User: How can a small protein grip a β-sheet surface, where polar backbone groups lie beside greasy side chains? The target is a beta-mannosidase Ig-fold domain-containing protein from Hominenteromicrobium.

Target: MARHYALRRNGGRIISTYVKQTVTVKWELRNNRSEVLRDGGEVEITVPAMDTVWLDTVELPEANMFTDHVHYACYQNGEMISESTVLFSVPKYYDYIDPQLSCRVEGDEIIVSAKAYAKSVEVLNENEDWVLEDNYFDLEADKERRIRIVSGDANGIHMRSVYNIR

Starting minibinder: MKFIYRYSFFRYRADGNDLYVFVFVRVELDEDGRLRVKSFTLAIAVLDSSDGRRSRSETRYDFLR

Backbone model:
Amino acid sequence: MARHYALRRNGGRIISTYVKQTVTVKWELRNNRSEVLRDGGEVEITVPAMDTVWLDTVELPEANMFTDHVHYACYQNGEMISESTVLFSVPKYYDYIDPQLSCRVEGDEIIVSAKAYAKSVEVLNENEDWVLEDNYFDLEADKERRIRIVSGDANGIHMRSVYNIR
Amino acid sequence: MKFIYRYSFFRYRADGNDLYVFVFVRVELDEDGRLRVKSFTLAIAVLDSSDGRRSRSETRYDFLR
């Protein structure tokens, strides 16, 4: 037995209100082309306020440290409320394929897509001075990210991700 | 035999409360001296969002001696 994290639980502080949350958690093992290698299914959990629910540990002997990653998403009332990706190594050592990032503008929003997995996508306008509702997000090749422009203009849009910082 | 632990801490807001996603990754050295993925674990925590704090993600890497 060698589960280091089982020794450390940090949580709890004085909370002025208690609101429990029921969420559905889904995870996938994917490769650097965003292809699903293993579907982890869904699990519904209820997390009390000031508390932590641990899901079962998943063994991944088949995962390749440098070409694979975990994507997870949390849903509430059928709506995705969060998603992210987890790497098994320092992000700069991951074996990215050129994500060929694309962006289009629809009103006060931008829609970003990729042809391969992209880590920490940064979206900039020409003057590099706009404010977006979100930035530095991960992106799978089968998904789009829709982001509101808070201020600034959408001219000269350019993008980079960890792939470009090699 | 060595165990290398990696974990990520993600924070986001869900309708009046902050949800935290903790991810623990276990990596081991094999007999050939190569690092190999063994497992991961997700943990979900709920905190009162009256604090008003937000963060998108935080990744922390620890090595077991």
């Amino acid at each position: 037995m060698a589960r280091h994290y089982a020794l450390r639980r940090n949580g709890g502080r004085i909370i002025s209100t208690y609101v429990k949350q029921t969420v559905t958690v889904k995870w996938e093992l994917r490769n650097n082309r965003s292809e699903v290698l293993r579907d982890g299914g869904e699990v519904e959990i209820t997390v009390p306020a000031m508390d932590t629910v641990w899901l079962d540990t998943v063994e991944l002997p088949e995962a390749n440290m440098f070409t694979d990653h975990v994507h997870y998403a949390c849903y509430q009332n059928g709506e995705m409320i969060s998603e992210s990706t987890v790497l098994f190594s320092v992000p700069k050592y991951y074996d990215y394929i050129d994500p060929q990032l694309s962006c289009r503008v629809e009103g006060d929003e931008i829609i970003v897509s990729a042809k391969a997995y992209a880590k920490s996508v940064e979206v900039l306008n020409e003057n590099e001075d706009w404010v977006l509702e979100d930035n530095y997000f991960d992106l799978e090749a089968d998904k789009e990210r829709r982001i509101r422009i808070v201020s600034g203009d959408a001219n000269g849009i350019h993008m980079r991700s960890v792939y470009n910082i090699r | 035999m060595k165990f290398i632990y990696r974990y990520s801490f993600f924070r986001y807001r869900a309708d009046g409360n902050d949800l935290y996603v903790f991810v623990f990754v276990r990596v081991e050295l094999d007999e050939d001296g190569r690092l190999r993925v063994k497992s991961f674990t997700l943990a979900i925590a709920v905190l009162d969002s009256s604090d008003g704090r937000r963060s998108r993600s935080e990744t922390r890497y620890d090595f077991l001696r």

Expert: The binder's third strand pairs with the target's backbone, while its first two strands cover side chains. All structures and binding outcomes here are computational estimates, not measurements. Each mutant is compared with the template, the best binder so far.

User: What do I44V and A45R do in the pairing strand?

Expert: Predicted binding holds steady, so the template stays. The shorter valine loses target V25 but keeps I45 and V47, while arginine hydrogen-bonds to target T52. The pose shifts.

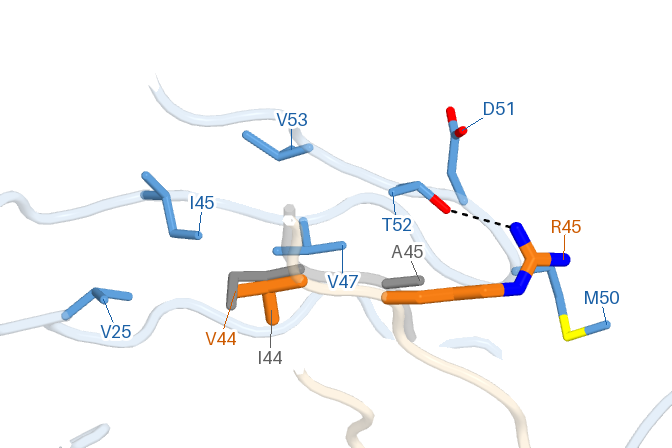
Binder I44V and A45R beside target V25, I45, V47 and T52, with old side chains gray, new ones orange and target residues blue. These views use one predicted model apiece and draw its polar contacts as dashes; a bond that most other predictions lack is treated as absent in the text.

User: And R6I with S39T?

Expert: This mutant ranks level. In the first strand, isoleucine gives up arginine's contacts with target F88 and S89. In the pairing strand, threonine adds target T57 and V58, perhaps compensating.

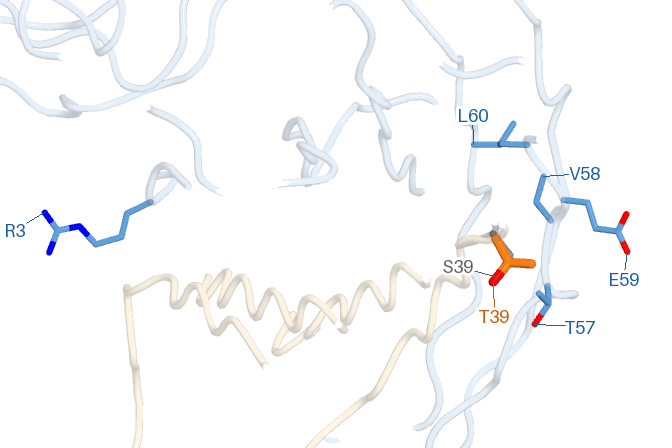
Binder S39T near target T57, V58 and E59.

User: What about F3M and V23T?

Expert: Affinity is expected to stay similar. Binder position 3 makes no lasting contact either way. In the second strand, threonine, shaped much like valine, retains target V86 and adds Y72.

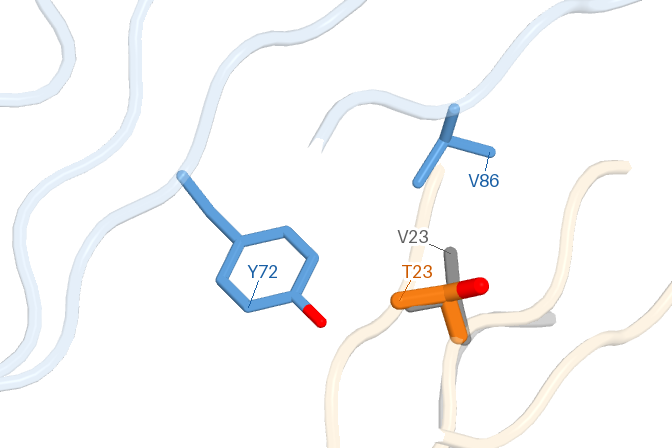
Binder V23T with target Y72 and V86.

User: How do R6W, Y12F, A43F and D48L fare?

Expert: They are predicted to weaken binding. Tryptophan still covers target F88 but loses the hydrogen bond to its backbone, and binder F12 keeps tyrosine's partners. Binder F43 and L48 add contacts along the pairing strand, yet binder I44 loses target V25. No single cause is isolated.

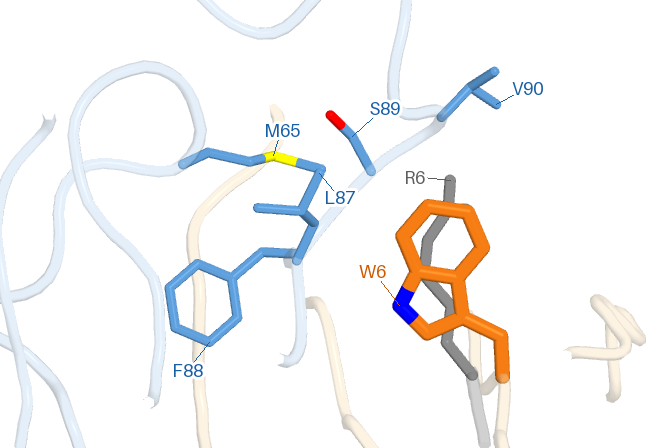
Binder R6W near target F88 and S89.

User: Next, F40L, L42M, A45L and L64F?

Expert: The ranking barely moves. Binder L40 still fits against target W27, L60 and V70, and flexible M42 gains target V25 and W27. Binder L45 adds target D51, while loop residue 64 stays clear. Binder S39 and T41 lose packing, possibly offsetting the gains.

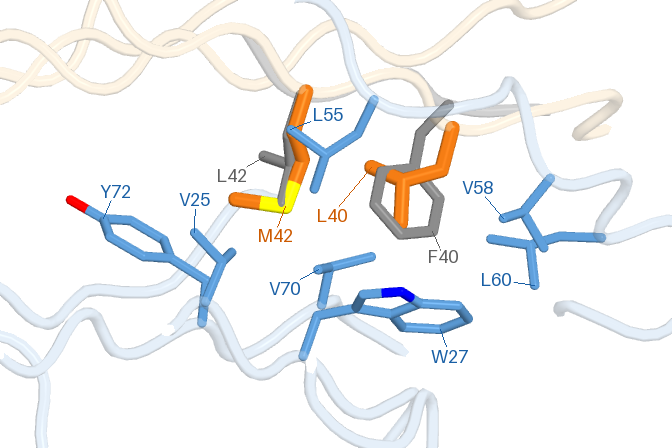
Binder F40L and L42M among target V25, W27, L60 and V70.

User: What happens with I44L and V46G?

Expert: Predicted binding is essentially unchanged. Leucine keeps target V25 and I45. Glycine loses valine's packing but preserves backbone hydrogen bonds to target M50 and D51, which may matter more here.

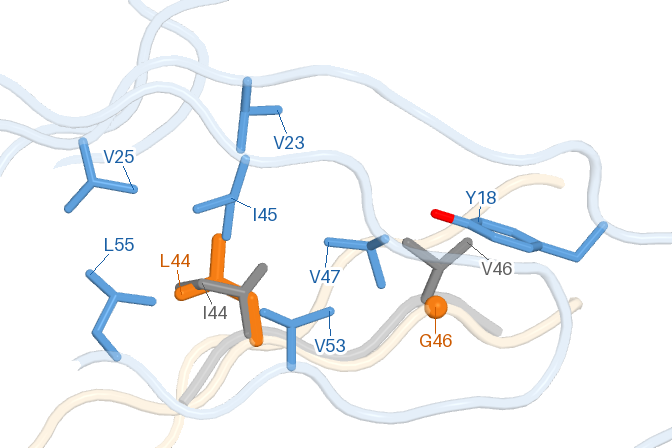
Binder I44L and V46G near target V25, I45 and V47.

User: And Y5F, Y7H, Y12T and L19A, in the first two strands?

Expert: This set is expected to reduce affinity. Binder F5 reaches target F88 and H7 grazes target V86, but the shortened residues 12 and 19 abandon target I81, S82 and Q21. That lost coverage may outweigh the additions.

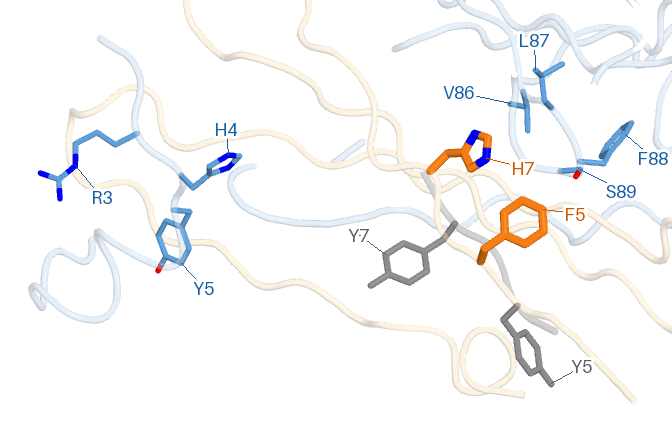
Binder Y5F and Y7H near target V86 and F88.

User: What about A43F, D48T and S50Q?

Expert: The mutant ranks lower. Binder T48 hydrogen-bonds to the target's T17 backbone, and loop residue Q50 brushes target I15. Binder F43 adds target T52, but binder I44 again loses target V25, hinting that a ring at 43 disturbs the strand's seating.

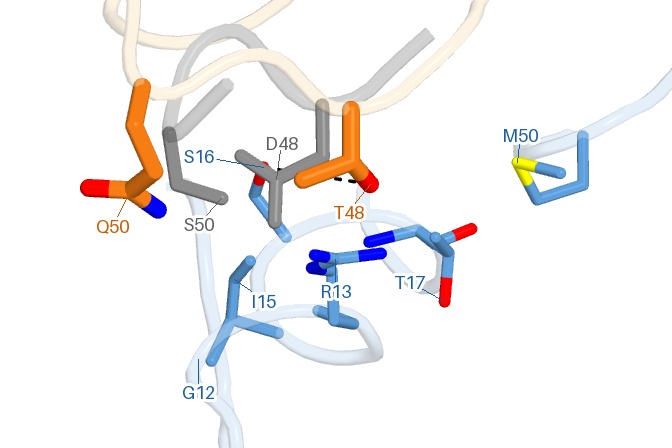
Binder D48T and S50Q near target I15, S16 and T17.

User: How about R26N, D51N, Y61W and L64R?

Expert: There is no clear change in predicted binding. Only position 61, in the fourth strand, touches the target, trading a hydrogen bond to S89 for packing on E83 and R145. In the shifted pose, binder Y7 gains contacts as F10 loses them.

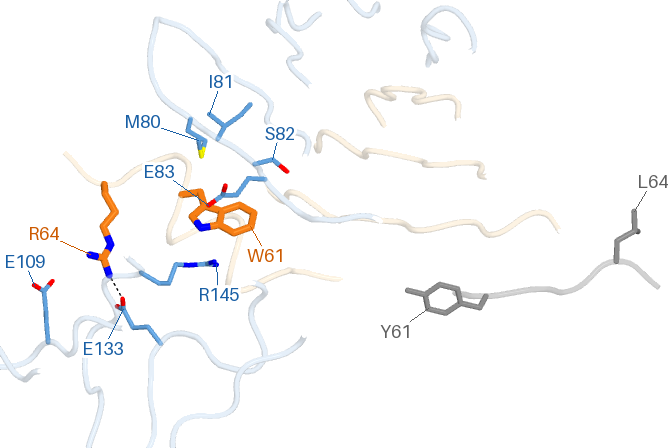
Binder Y61W and L64R near target E83 and R145, with the old binder laid onto the new pose.

User: What do I44H and R56M do?

Expert: They are predicted to destabilize the complex severely, leaving no reliable model of its contacts. Binder R56 only skims the target in the template, so the likelier cause is polar histidine among the greasy target residues V25, I45 and V47.

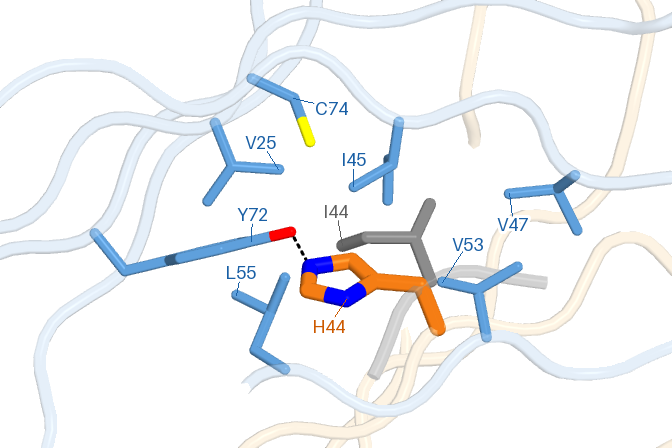
Binder I44H with target V25, I45 and V47.

User: And N17P, V37R and D48M?

Expert: These are predicted to diminish binding. Binder P17 meets target Q21, and M48 meets target Y18. In the pairing strand, arginine forms a salt bridge with target E59 but vacates the target's A63, M65 and F88 patch, probably a poor exchange.

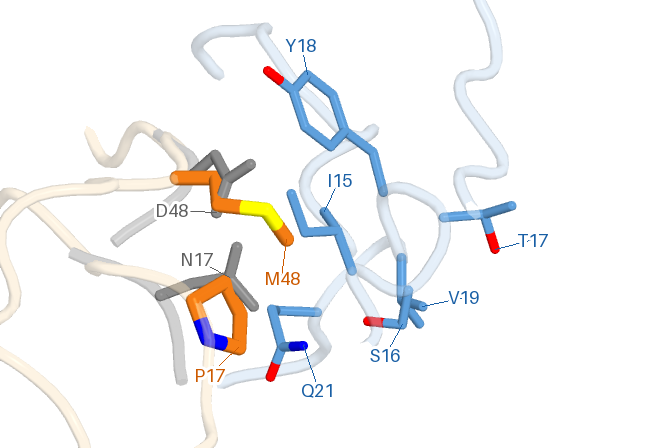
Binder D48M and N17P near target Y18 and Q21.

User: What about A14V, I44V and D48P?

Expert: Together they are predicted to strengthen binding, and the mutant becomes the template. Binder V14 lightly touches target I81, V44 keeps its backbone pairing, and P48 rests on target M50, which aspartate misses. I44V brings no gain alongside A45R, so the other two may contribute more.

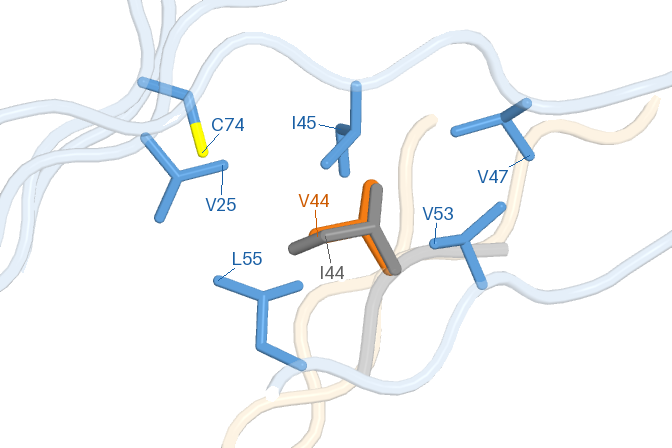
Binder I44V beside target V25, I45 and V47.

User: From there, L35D, F40S and Y61W?

Expert: The mutant ranks far lower. Serine keeps the backbone bond but empties the pocket lined by target W27, L60 and V70. Aspartate puts charge against nonpolar target M65, and tryptophan loses tyrosine's hydrogen bonds. Since an earlier mutant tolerates Y61W, suspicion falls on the first two.

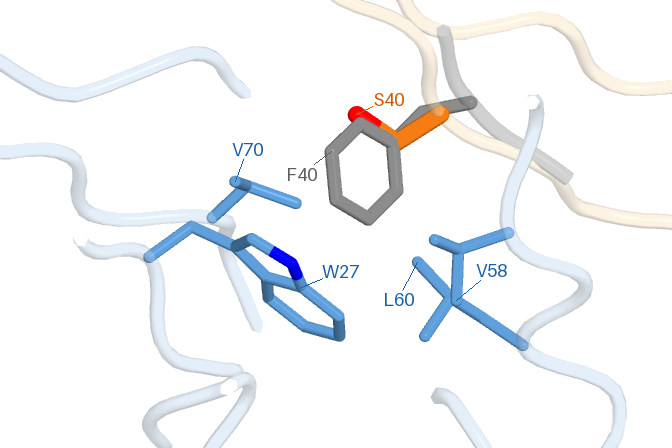
Binder F40S facing target W27, V58, L60 and V70.

User: How do N17T, V25K, A43H and P48F compare?

Expert: Expected affinity drops sharply. Lysine bonds to the target's L87 backbone but brings charge beside target V86 and F88, plausibly a costly burial. Binder H43 stays on target W54, F48 swaps target M50 for I15, and T17 loses its faint contacts.

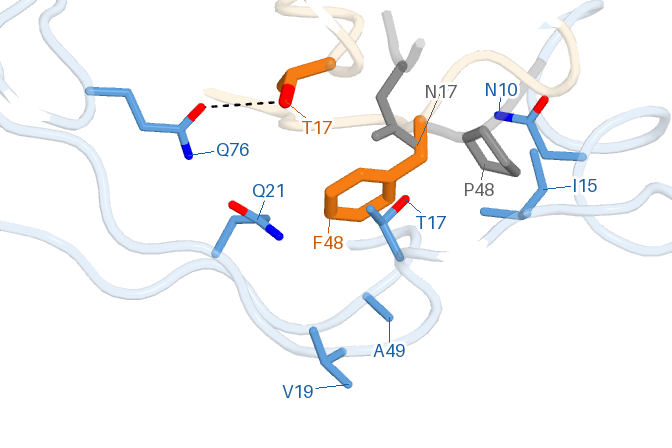
Binder P48F and N17T near target I15 and Q21.

User: And F40L with A45S?

Expert: The pair is predicted to stabilize the complex, and both mutations enter the template. Leucine keeps all of phenylalanine's pocket partners, while serine's hydroxyl bonds to target T52. Elsewhere, binder S8 gains hydrogen bonds to target Y72 and T85. Neither mutation can claim the credit alone.

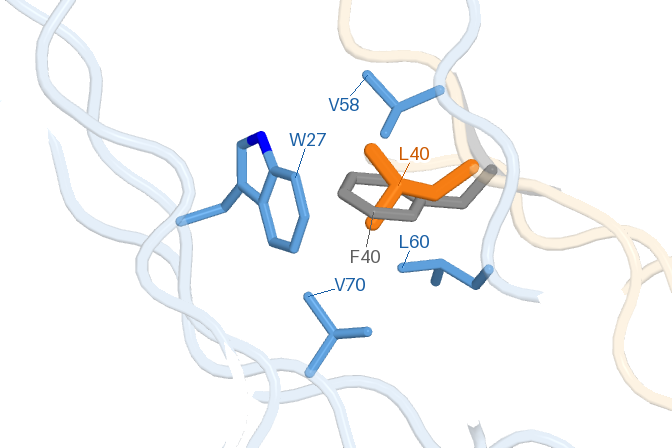
Binder F40L among target W27, V58, L60 and V70.

User: What about L42Y, P48I, S49A and E58D?

Expert: They are predicted to weaken binding greatly. Tyrosine reaches target Y72 while binder S8 loses its bonds there, suggesting crowding. In the fourth strand, the shorter aspartate loses the salt bridge to target R145. Binder I48 drops target Y18, and A49 touches nothing.

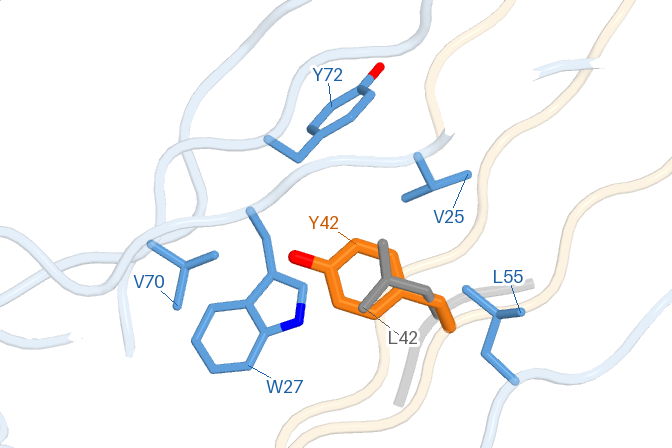
Binder L42Y near target V25, W27 and Y72.

User: And R6F, V23A, V37P and L42I?

Expert: This combination is predicted to boost binding and becomes the template. Phenylalanine exchanges arginine's hydrogen bonds for wider packing across target F88, S89 and V90. Binder P37 and I42 keep their predecessors' nonpolar partners, while A23 keeps target Y72 but releases V86. The contacts don't reveal which matters most.

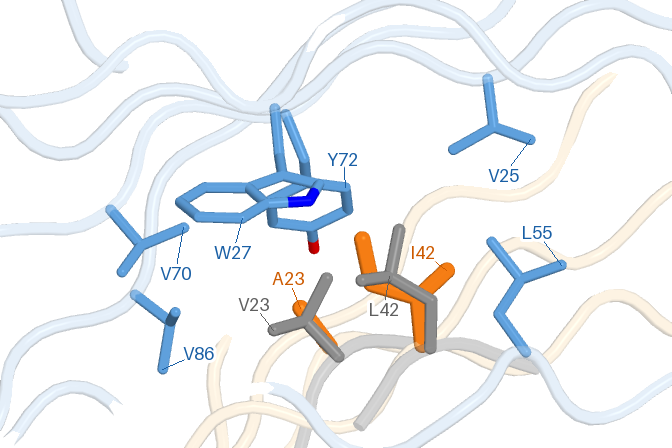
Binder L42I and V23A near target W27, Y72 and V86.

User: Which design is best overall?

Expert: That one, which ranks far above the start with a confidently predicted interface. It carries R6F, A14V, V23A, V37P, F40L, L42I, I44V, A45S and D48P.

Final sequence: MKFIYFYSFFRYRVDGNDLYVFAFVRVELDEDGRLRPKSLTIAVSVLPSSDGRRSRSETRYDFLR

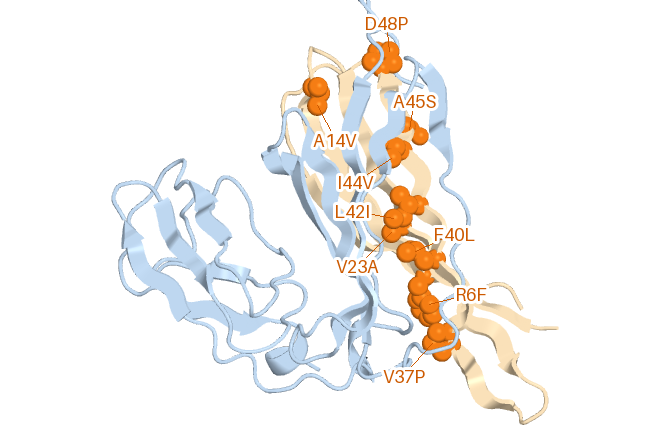
The final complex, with the target pale blue, the binder pale orange and side chains that differ from the start as orange spheres.

User: So what does this target want?

Expert: The predictions favor a binder strand paired to the target's backbone through positions 38, 40, 42, 44 and 46. They favor medium-sized nonpolar side chains at 40, 42 and 44, filling the surface around target V25, W27, I45 and L60, and uncharged, greasy ones at 25, 35 and 37, against target M65 and F88. The best binder also has rings at 6, 10 and 12, serines at 8 and 45 for hydrogen bonding, and proline at 48.

They disfavor charge on the greasy patches, serine at 40, histidine at 44, tyrosine at 42 and rings at 43, although each is inferred from mutants carrying several mutations.